The target is a MOSC domain-containing protein from Micrococcales.

Target sequence: MPDQPRVHTIHVAKARRLPTRVVEQVEAEEGKGLVGDRYHGSKHRHVTIQTLTDLADASADLGQEIDPGLTRRNVTLTHGDLPTKPGTFLRIGDVELQVLRIAAPCRLLDDWIAPGAMRAMHARGGVVCRLLSSGTIRAGDVVVWDDPTDAQGTSR

Starting minibinder: GAENMTDDEKEIQAAYIMQQYYEIMFALGMIEETMEKFKKEMYEKHPEYFGTEEEFEEFYKDFFED

The two are predicted to dock like this:
């Protein structure tokens, strides 16, 4: 059974006021972020990750389909119960990451998607990660993570 | 505590604290006045994890704004 999550799509935006665009791959730089993305160089926000599972649930609550690019998260996974516990380790292909926090839905989602989107995305907004290594993230990459009940924020 | 933690460990703990306050804020309707009250309380009660006021404002902005 192929039940490992994979990278479904990748979105980047050159600036906060510009729309996201789909890319087939993106360069990840340890400690800095995704090359070509608006967060590159940020101390606290290198990569945002969401799942199609969460978006489907949010879409059902909102009453309309939510385009992954309108959430402005970088990496959309095919599925999975994405861990939100700070300190949890993940790997996308060969790129190592650590969950820092939830990507809390903000009121701007109502402007970008539709009224009520912020509430529909509650507990479904994905996570913000920091990059622990450099490499290329590609659509189709396998994604794995440590069990969040065992995570201490210091192990892989 | 915090005095024996690395910067990375402090950031992880700060994120945990802020997530707990976010859930309270959400349960109360994400009302601006309520959020400002909990934002001030969060920093006042946990300054050792958030650093300077400027560092806290940046962390808060990154958490709650895109």
């Amino acid at each position: 059974m192929p039940d490992q999550p994979r990278v479904h799509t990748i979105h980047v935006a050159k600036a906060r006021r510009l729309p996201t665009r789909v890319v087939e791959q993106v360069e990840a730089e340890e400690g800095k972020g995704l090359v070509g993305d608006r967060y590159h160089g940020s101390k606290h926000r290198h990569v945002t990750i969401q799942t199609l599972t969460d978006l489907a649930d949010a879409s059902a609550d909102l009453g309309q389909e939510i385009d992954p690019g309108l959430t402005r998260r970088n990496v959309t996974l095919t599925h999975g119960d994405l861990p939100t516990k700070p300190g949890t380790f993940l790997r996308i292909g060969d790129v190592e990451l650590q969950v820092l926090r939830i990507a809390a839905p903000c009121r701007l989602l109502d402007d970008w998607i539709a009224p009520g989107a912020m509430r529909a995305m509650h507990a479904r907004g994905g996570v913000v990660c920091r990059l622990l290594s450099s490499g290329t993230i590609r659509a189709g990459d396998v994604v794995v993570w440590d069990d969040p009940t065992d995570a201490q924020g210091t192990s892989r | 505590g915090a005095e024996n933690m690395t910067d990375d460990e402090k950031e992880i703990q700060a994120a945990y604290i802020m997530q707990q306050y976010y859930e309270i804020m959400f349960a109360l309707g994400m009302i601006e006045e309520t959020m400002e009250k909990f934002k001030k309380e969060m920093y006042e009660k946990h300054p050792e994890y958030f650093g300077t006021e400027e560092e806290f404002e940046e962390f808060y902005k990154d958490f709650f704004e895109d």

All structures and binding effects here are computed, not measured, and may be mistaken.

## Mutant 1: I12M, Y16L, F59W

Each mutant is built on and compared with the reference, the best design so far. In the binder's first helix, I12 rests against target P86 and G87, and Y16 grazes P86. Binder F59, in the third helix, meets target H44.

This variant is predicted to bind about as tightly as the reference. M12 adds target L100, L16 settles against P86, and W59 retains H44. Lost packing at binder D8 and E11 may offset the gains.

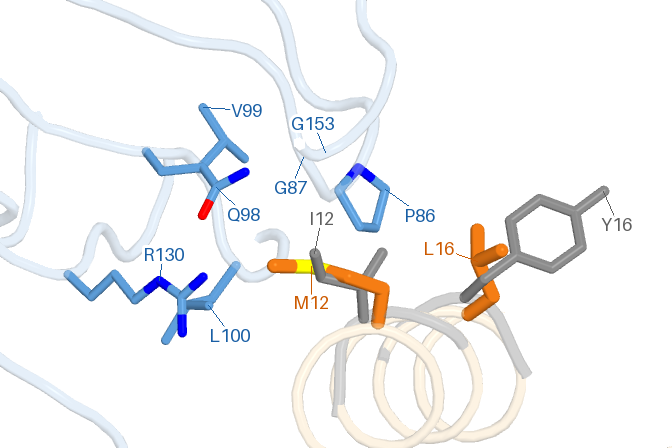
I12M and Y16L near target P86, G87 and L100, with old side chains gray, new ones orange and target residues blue. The close-ups each come from a single predicted structure, whose polar contacts are dashed; the description keeps to bonds found in a majority of the models.

## Mutant 2: I12L, Q19L, F59L

Alongside I12 and F59, this changes binder Q19, which lies against target P86, R101 and I102 and hydrogen-bonds to the I102 backbone.

In the model, these substitutions appear to impair binding. L12 and L59 retain their partners, but L19 touches only I102. Leucine's side chain cannot hydrogen-bond, a plausible cause of the decline.

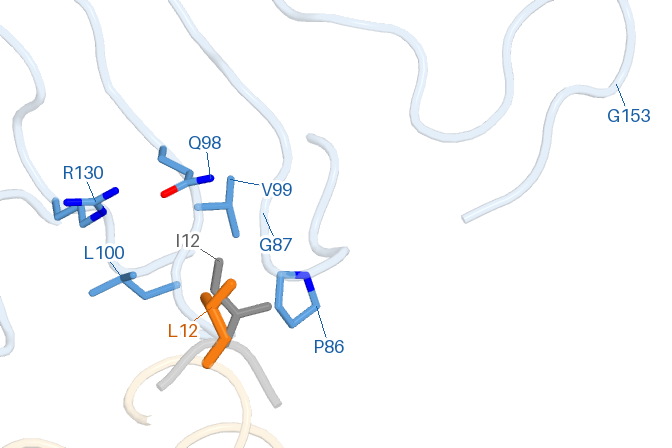
I12L beside target P86, G87 and L100.

## Mutant 3: Q19N, I31T

Binder Q19 is shortened by one carbon, and loop residue I31, which brushes target R107, becomes threonine.

The computed call is that binding is flat. N19 loses the backbone bond, while T31 remains marginal. New contacts elsewhere, including a salt bridge from binder E65 to target R16, may compensate.

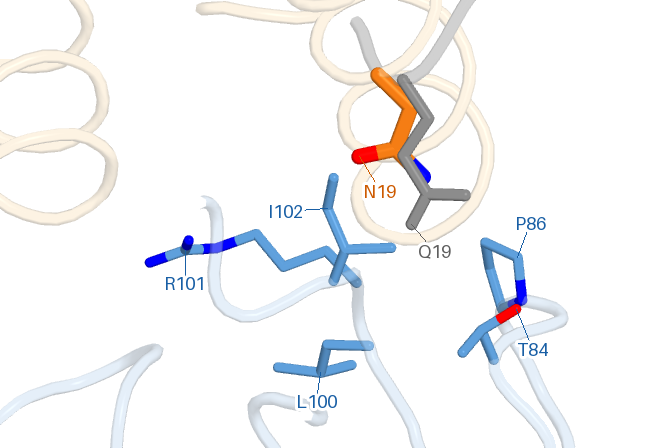
Q19N near target P86, R101 and I102.

## Mutant 4: E23Q, E58D, F63I

Binder E23 hydrogen-bonds to target H122. In the third helix, E58 leans on target H44, and F63 covers R101, I102 and A104.

According to the prediction, this variant binds worse than the reference. Q23 loses the hydrogen bond, D58 loses H44, and I63 keeps only R101. All three give something up, so the cause cannot be isolated.

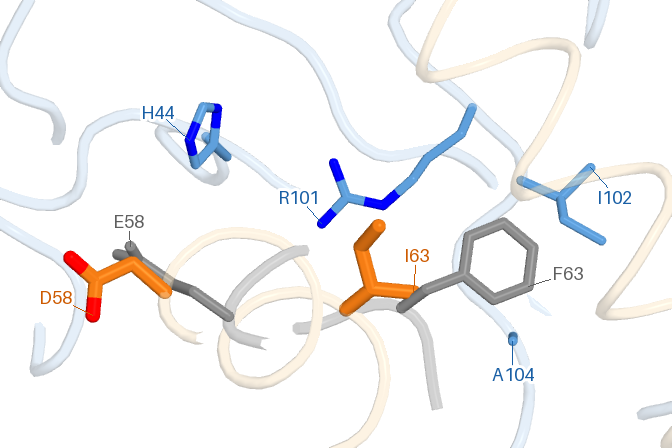
F63I and E58D with target H44, R101, I102 and A104.

## Mutant 5: F59I, F63D

Two binder rings are replaced: F59 beside target H44, and F63 over target R101, I102 and A104.

This binder is expected to engage the target far less tightly than the reference. It cannot be placed reliably, so its contacts are unknown. Putting a charge against nonpolar I102 and A104 is probably costly, although I59 may contribute.

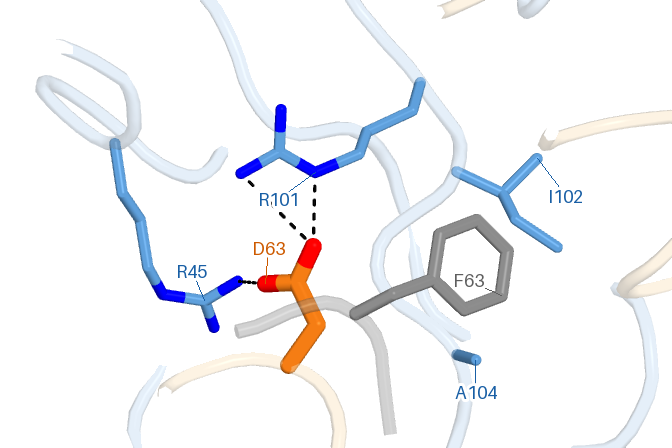
F63D near target R101, I102 and A104.

## Mutant 6: Y16D, F26Y

Binder Y16 only skims target P86, while F26, late in the first helix, contacts target R119 and H122.

Predicted binding is about as tight as the reference's. D16 stays peripheral, and Y26 retains H122 without R119, suggesting that the R119 contact is dispensable.

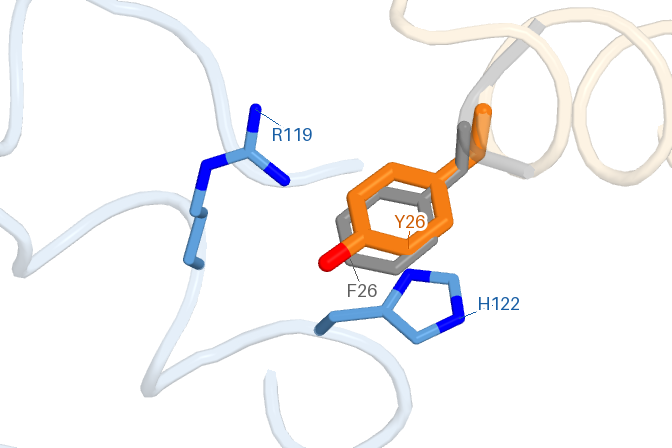
F26Y beside target R119 and H122.

## Mutant 7: Q19N, F26R

Binder Q19, bonded to the target's I102 backbone, is shortened again, and F26, against target R119 and H122, becomes positively charged.

The modeled effect is impaired binding. N19 loses the backbone bond. R26 hydrogen-bonds to H122, but binder Y22 loses its hold on that histidine, apparently a poor exchange.

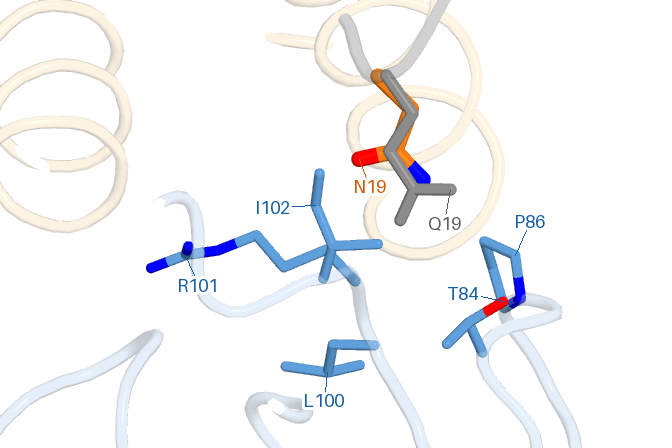
Q19N facing target P86, R101 and I102.

## Mutant 8: D8S, F26M, G29A

Binder D8 forms a salt bridge with target R130, F26 lies against R119 and H122, and loop residue G29 brushes target R107 and R119.

Here the computed call is that binding is sharply down. No dependable bound arrangement emerges. Disturbing both ends of the first helix together may be too much, but no single substitution can be blamed.

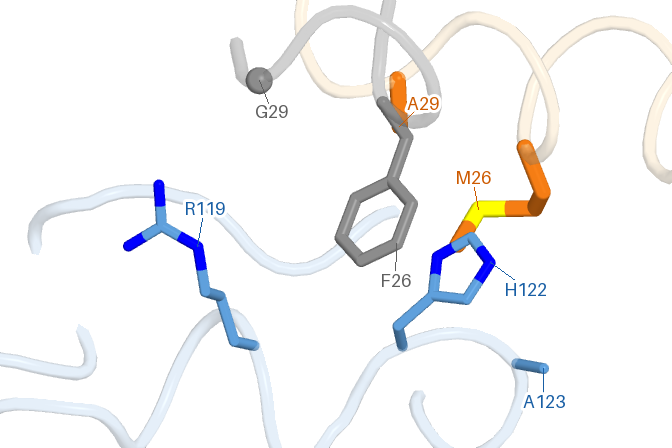
F26M and G29A laid onto the earlier design's pose, near target R119 and H122.

## Mutant 9: I12W, Y22R

Binder I12 sits against target P86 and G87. Y22 contacts target I102, A104 and H122, hydrogen-bonding to the last.

The prediction has this variant binding worse than the reference. W12 adds target Q98, but binder D8, E11 and A15 lose packing, perhaps displaced by its bulk. R22 bonds to H122 and the target's P105 backbone, yet abandons nonpolar I102.

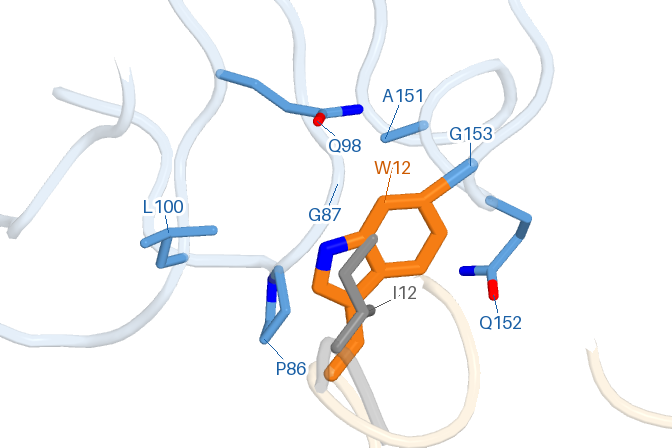
I12W near target P86, G87 and Q98.

## Mutant 10: A15V, Q19I, E23T

These positions share a face of the binder's first helix: A15 touches target P86, Q19 bonds to the I102 backbone, and E23 bonds to H122.

This binder is predicted to engage the target less tightly than the reference. V15 shifts to target R101, while I19 and T23 lose lasting contact. These short, branched side chains probably lack the reach to replace the polar links.

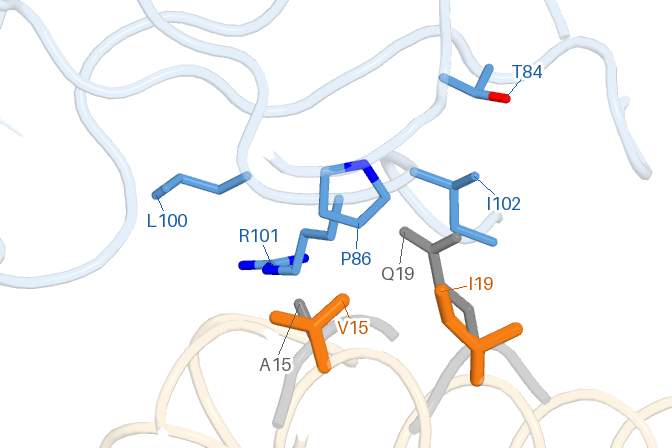
Q19I and A15V with target P86, R101 and I102.

## Mutant 11: A15N, D62L

Binder A15 touches target P86, and D62, in the third helix, makes a backbone hydrogen bond with target R101.

The variant is predicted to bind more tightly, and it becomes the reference. N15 contacts P86, L100 and R101 and hydrogen-bonds to R101. L62 lies against target H44, and binder Q19 gains a bond to the target's T84 backbone. The amide's polar reach, the leucine's nonpolar surface, or both could explain the gain.

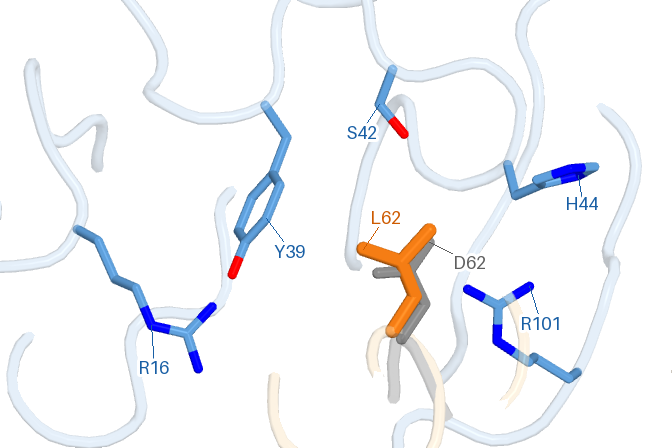
D62L near target H44 and R101.

## Mutant 12: G1S, E55D, F59Q

Binder G1, at the chain's start, and E55, in the third helix, have no lasting target partner. F59 now only grazes target R101.

In the model, binding appears enhanced, and all three substitutions carry forward. S1 remains free, D55 brushes target K43, and Q59 meets H44. Position 59 evidently needs no ring, but these modest contacts do not clearly explain the gain.

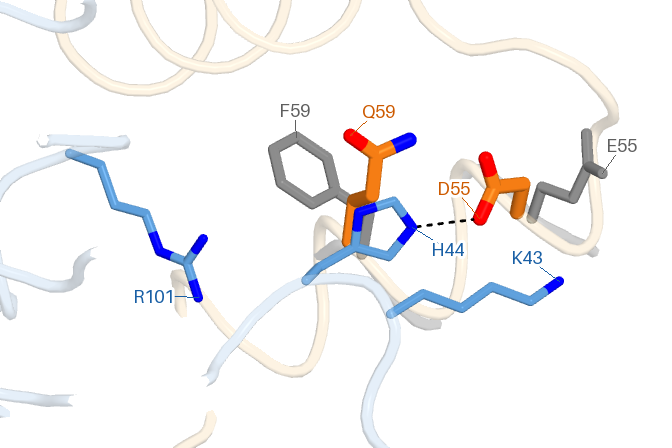
F59Q and E55D near target K43, H44 and R101.

## Mutant 13: D55E, Q59M

Binder D55, just touching target K43, reverts to glutamate, and Q59, against target H44, becomes methionine.

Binding is computed to be flat, and the reference stays. Both contacts disappear, suggesting that neither matters much.

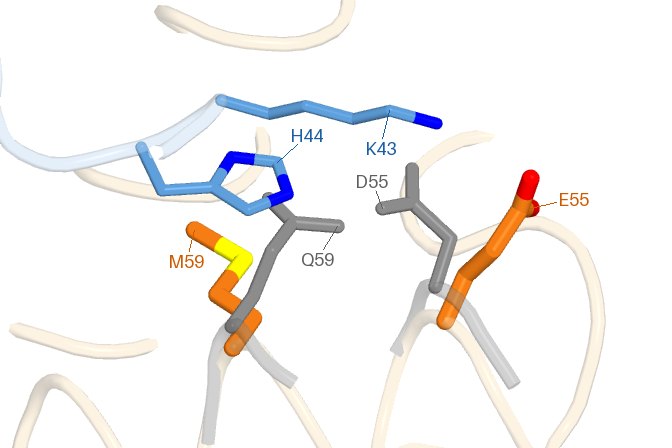
Q59M and D55E near target K43 and H44.

## Mutant 14: D8V, I31T

Binder D8 holds target R130 through packing, a salt bridge and a backbone hydrogen bond. I31 now has no regular partner.

According to the prediction, this variant binds better, making it the new reference. V8 keeps only the packing, perhaps using arginine's nonpolar stem, and T31 stays off the target. Binder N15 trades its R101 bond for the target's L100 backbone, E23 regains its H122 bond, and E11 loses its R130 salt bridge. I31T was neutral alongside Q19N, which hints at V8 without isolating it.

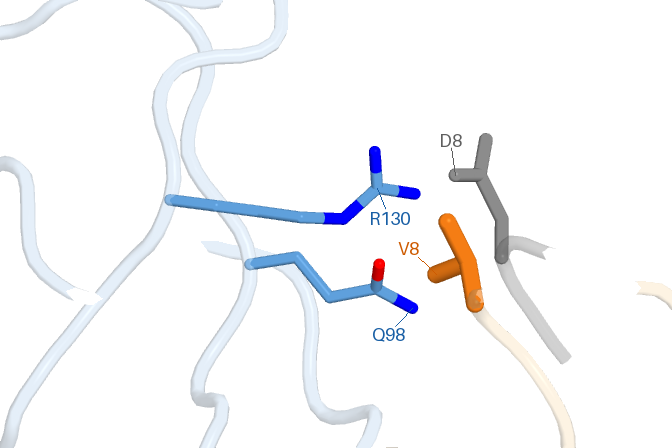
D8V beside target Q98 and R130.

## Mutant 15: Q19N, Y60F

Binder Q19 now bonds to the backbones of target T84 and I102. Y60, in the third helix, has no persistent target contact.

This binder is expected to engage the target far less tightly than the reference. N19 loses both bonds, F60 remains uninvolved, and the binder shifts. N15 loses P86 and its L100 bond, while binder K61 approaches like-charged target R16. Losing the glutamine's anchoring may permit the slip.

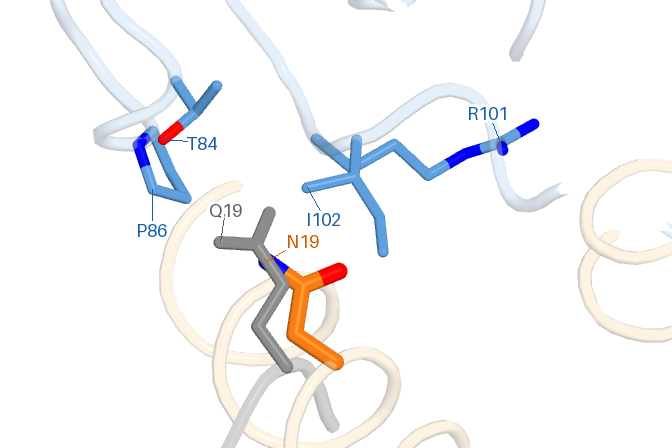
Q19N with target T84, P86 and I102.

## Mutant 16: Q19N, F38L

Shortening binder Q19, the link to target T84 and I102, is now paired with changing F38, a second-helix residue off the interface.

The variant is predicted to bind less tightly than the reference. L38 stays off the target, N19 again loses both backbone bonds, and binder N15 loses P86. The repetition suggests that asparagine is too short here, although mutant 3 tolerated it before the T84 bond arose.

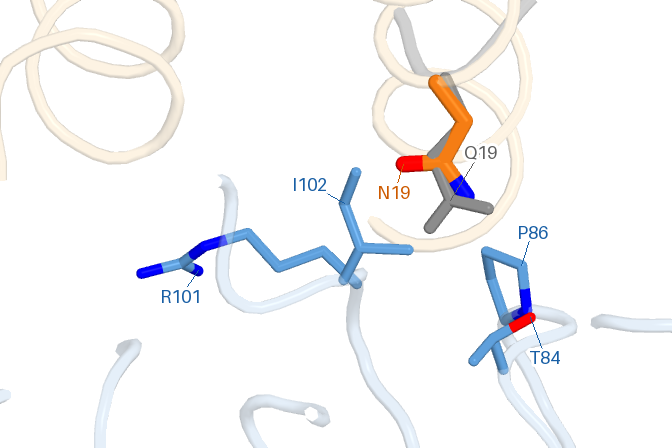
Q19N near target T84, P86 and I102.

## Mutant 17: F26V, D66N

Binder F26 contacts target R119 and H122, while terminal D66 now only skims target R16, Y39 and R45.

Modeled binding appears unaffected, so neither substitution is kept. V26 retains H122, but binder Y22 and E23 lose their bonds to it. A new bond from N66 to the target's A104 backbone may compensate.

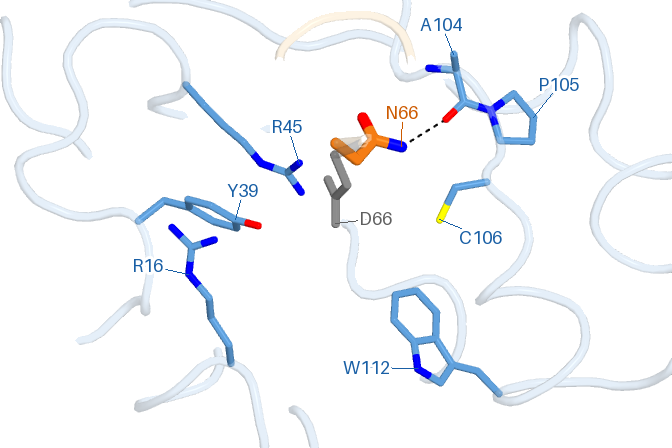
D66N near target R16, Y39, R45 and A104.

## What the predictions favor

The best design is mutant 14, predicted to bind far better than the start. It carries G1S, D8V, A15N, I31T, E55D, F59Q and D62L.

Final sequence: SAENMTDVEKEIQANYIMQQYYEIMFALGMTEETMEKFKKEMYEKHPEYFGTEEDFEEQYKLFFED

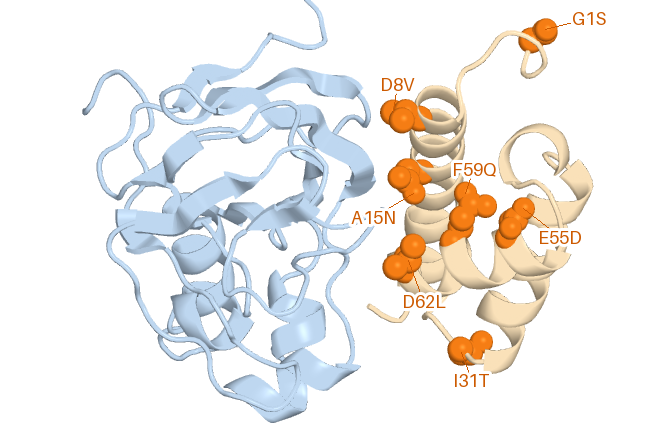
The final complex, with the target pale blue, the binder pale orange and side chains that differ from the start as orange spheres.

The predictions favor a first helix that combines nonpolar packing with hydrogen bonds to the target's backbone. Binder position 19 suits glutamine, long enough to reach target T84 and I102, and position 15 suits asparagine beside L100. Binder I12 supplies a medium nonpolar side chain for P86 and G87, and V8 meets R130 without needing a charge. Binder Y22, E23 and F26 gather around target H122, with tyrosine or valine tolerated at 26.

In the third helix, the favored arrangement keeps aromatic F63 over target R101 and I102, with L62 against H44, which binder E11 also contacts. Binder positions 16, 55 and 59 appear more permissive.

The changes to avoid are shorter or nonpolar residues at 19, tryptophan at 12, arginine at 22 or 26, and loss of the ring at 63. Each was tested alongside other substitutions, so these individual preferences remain inferences.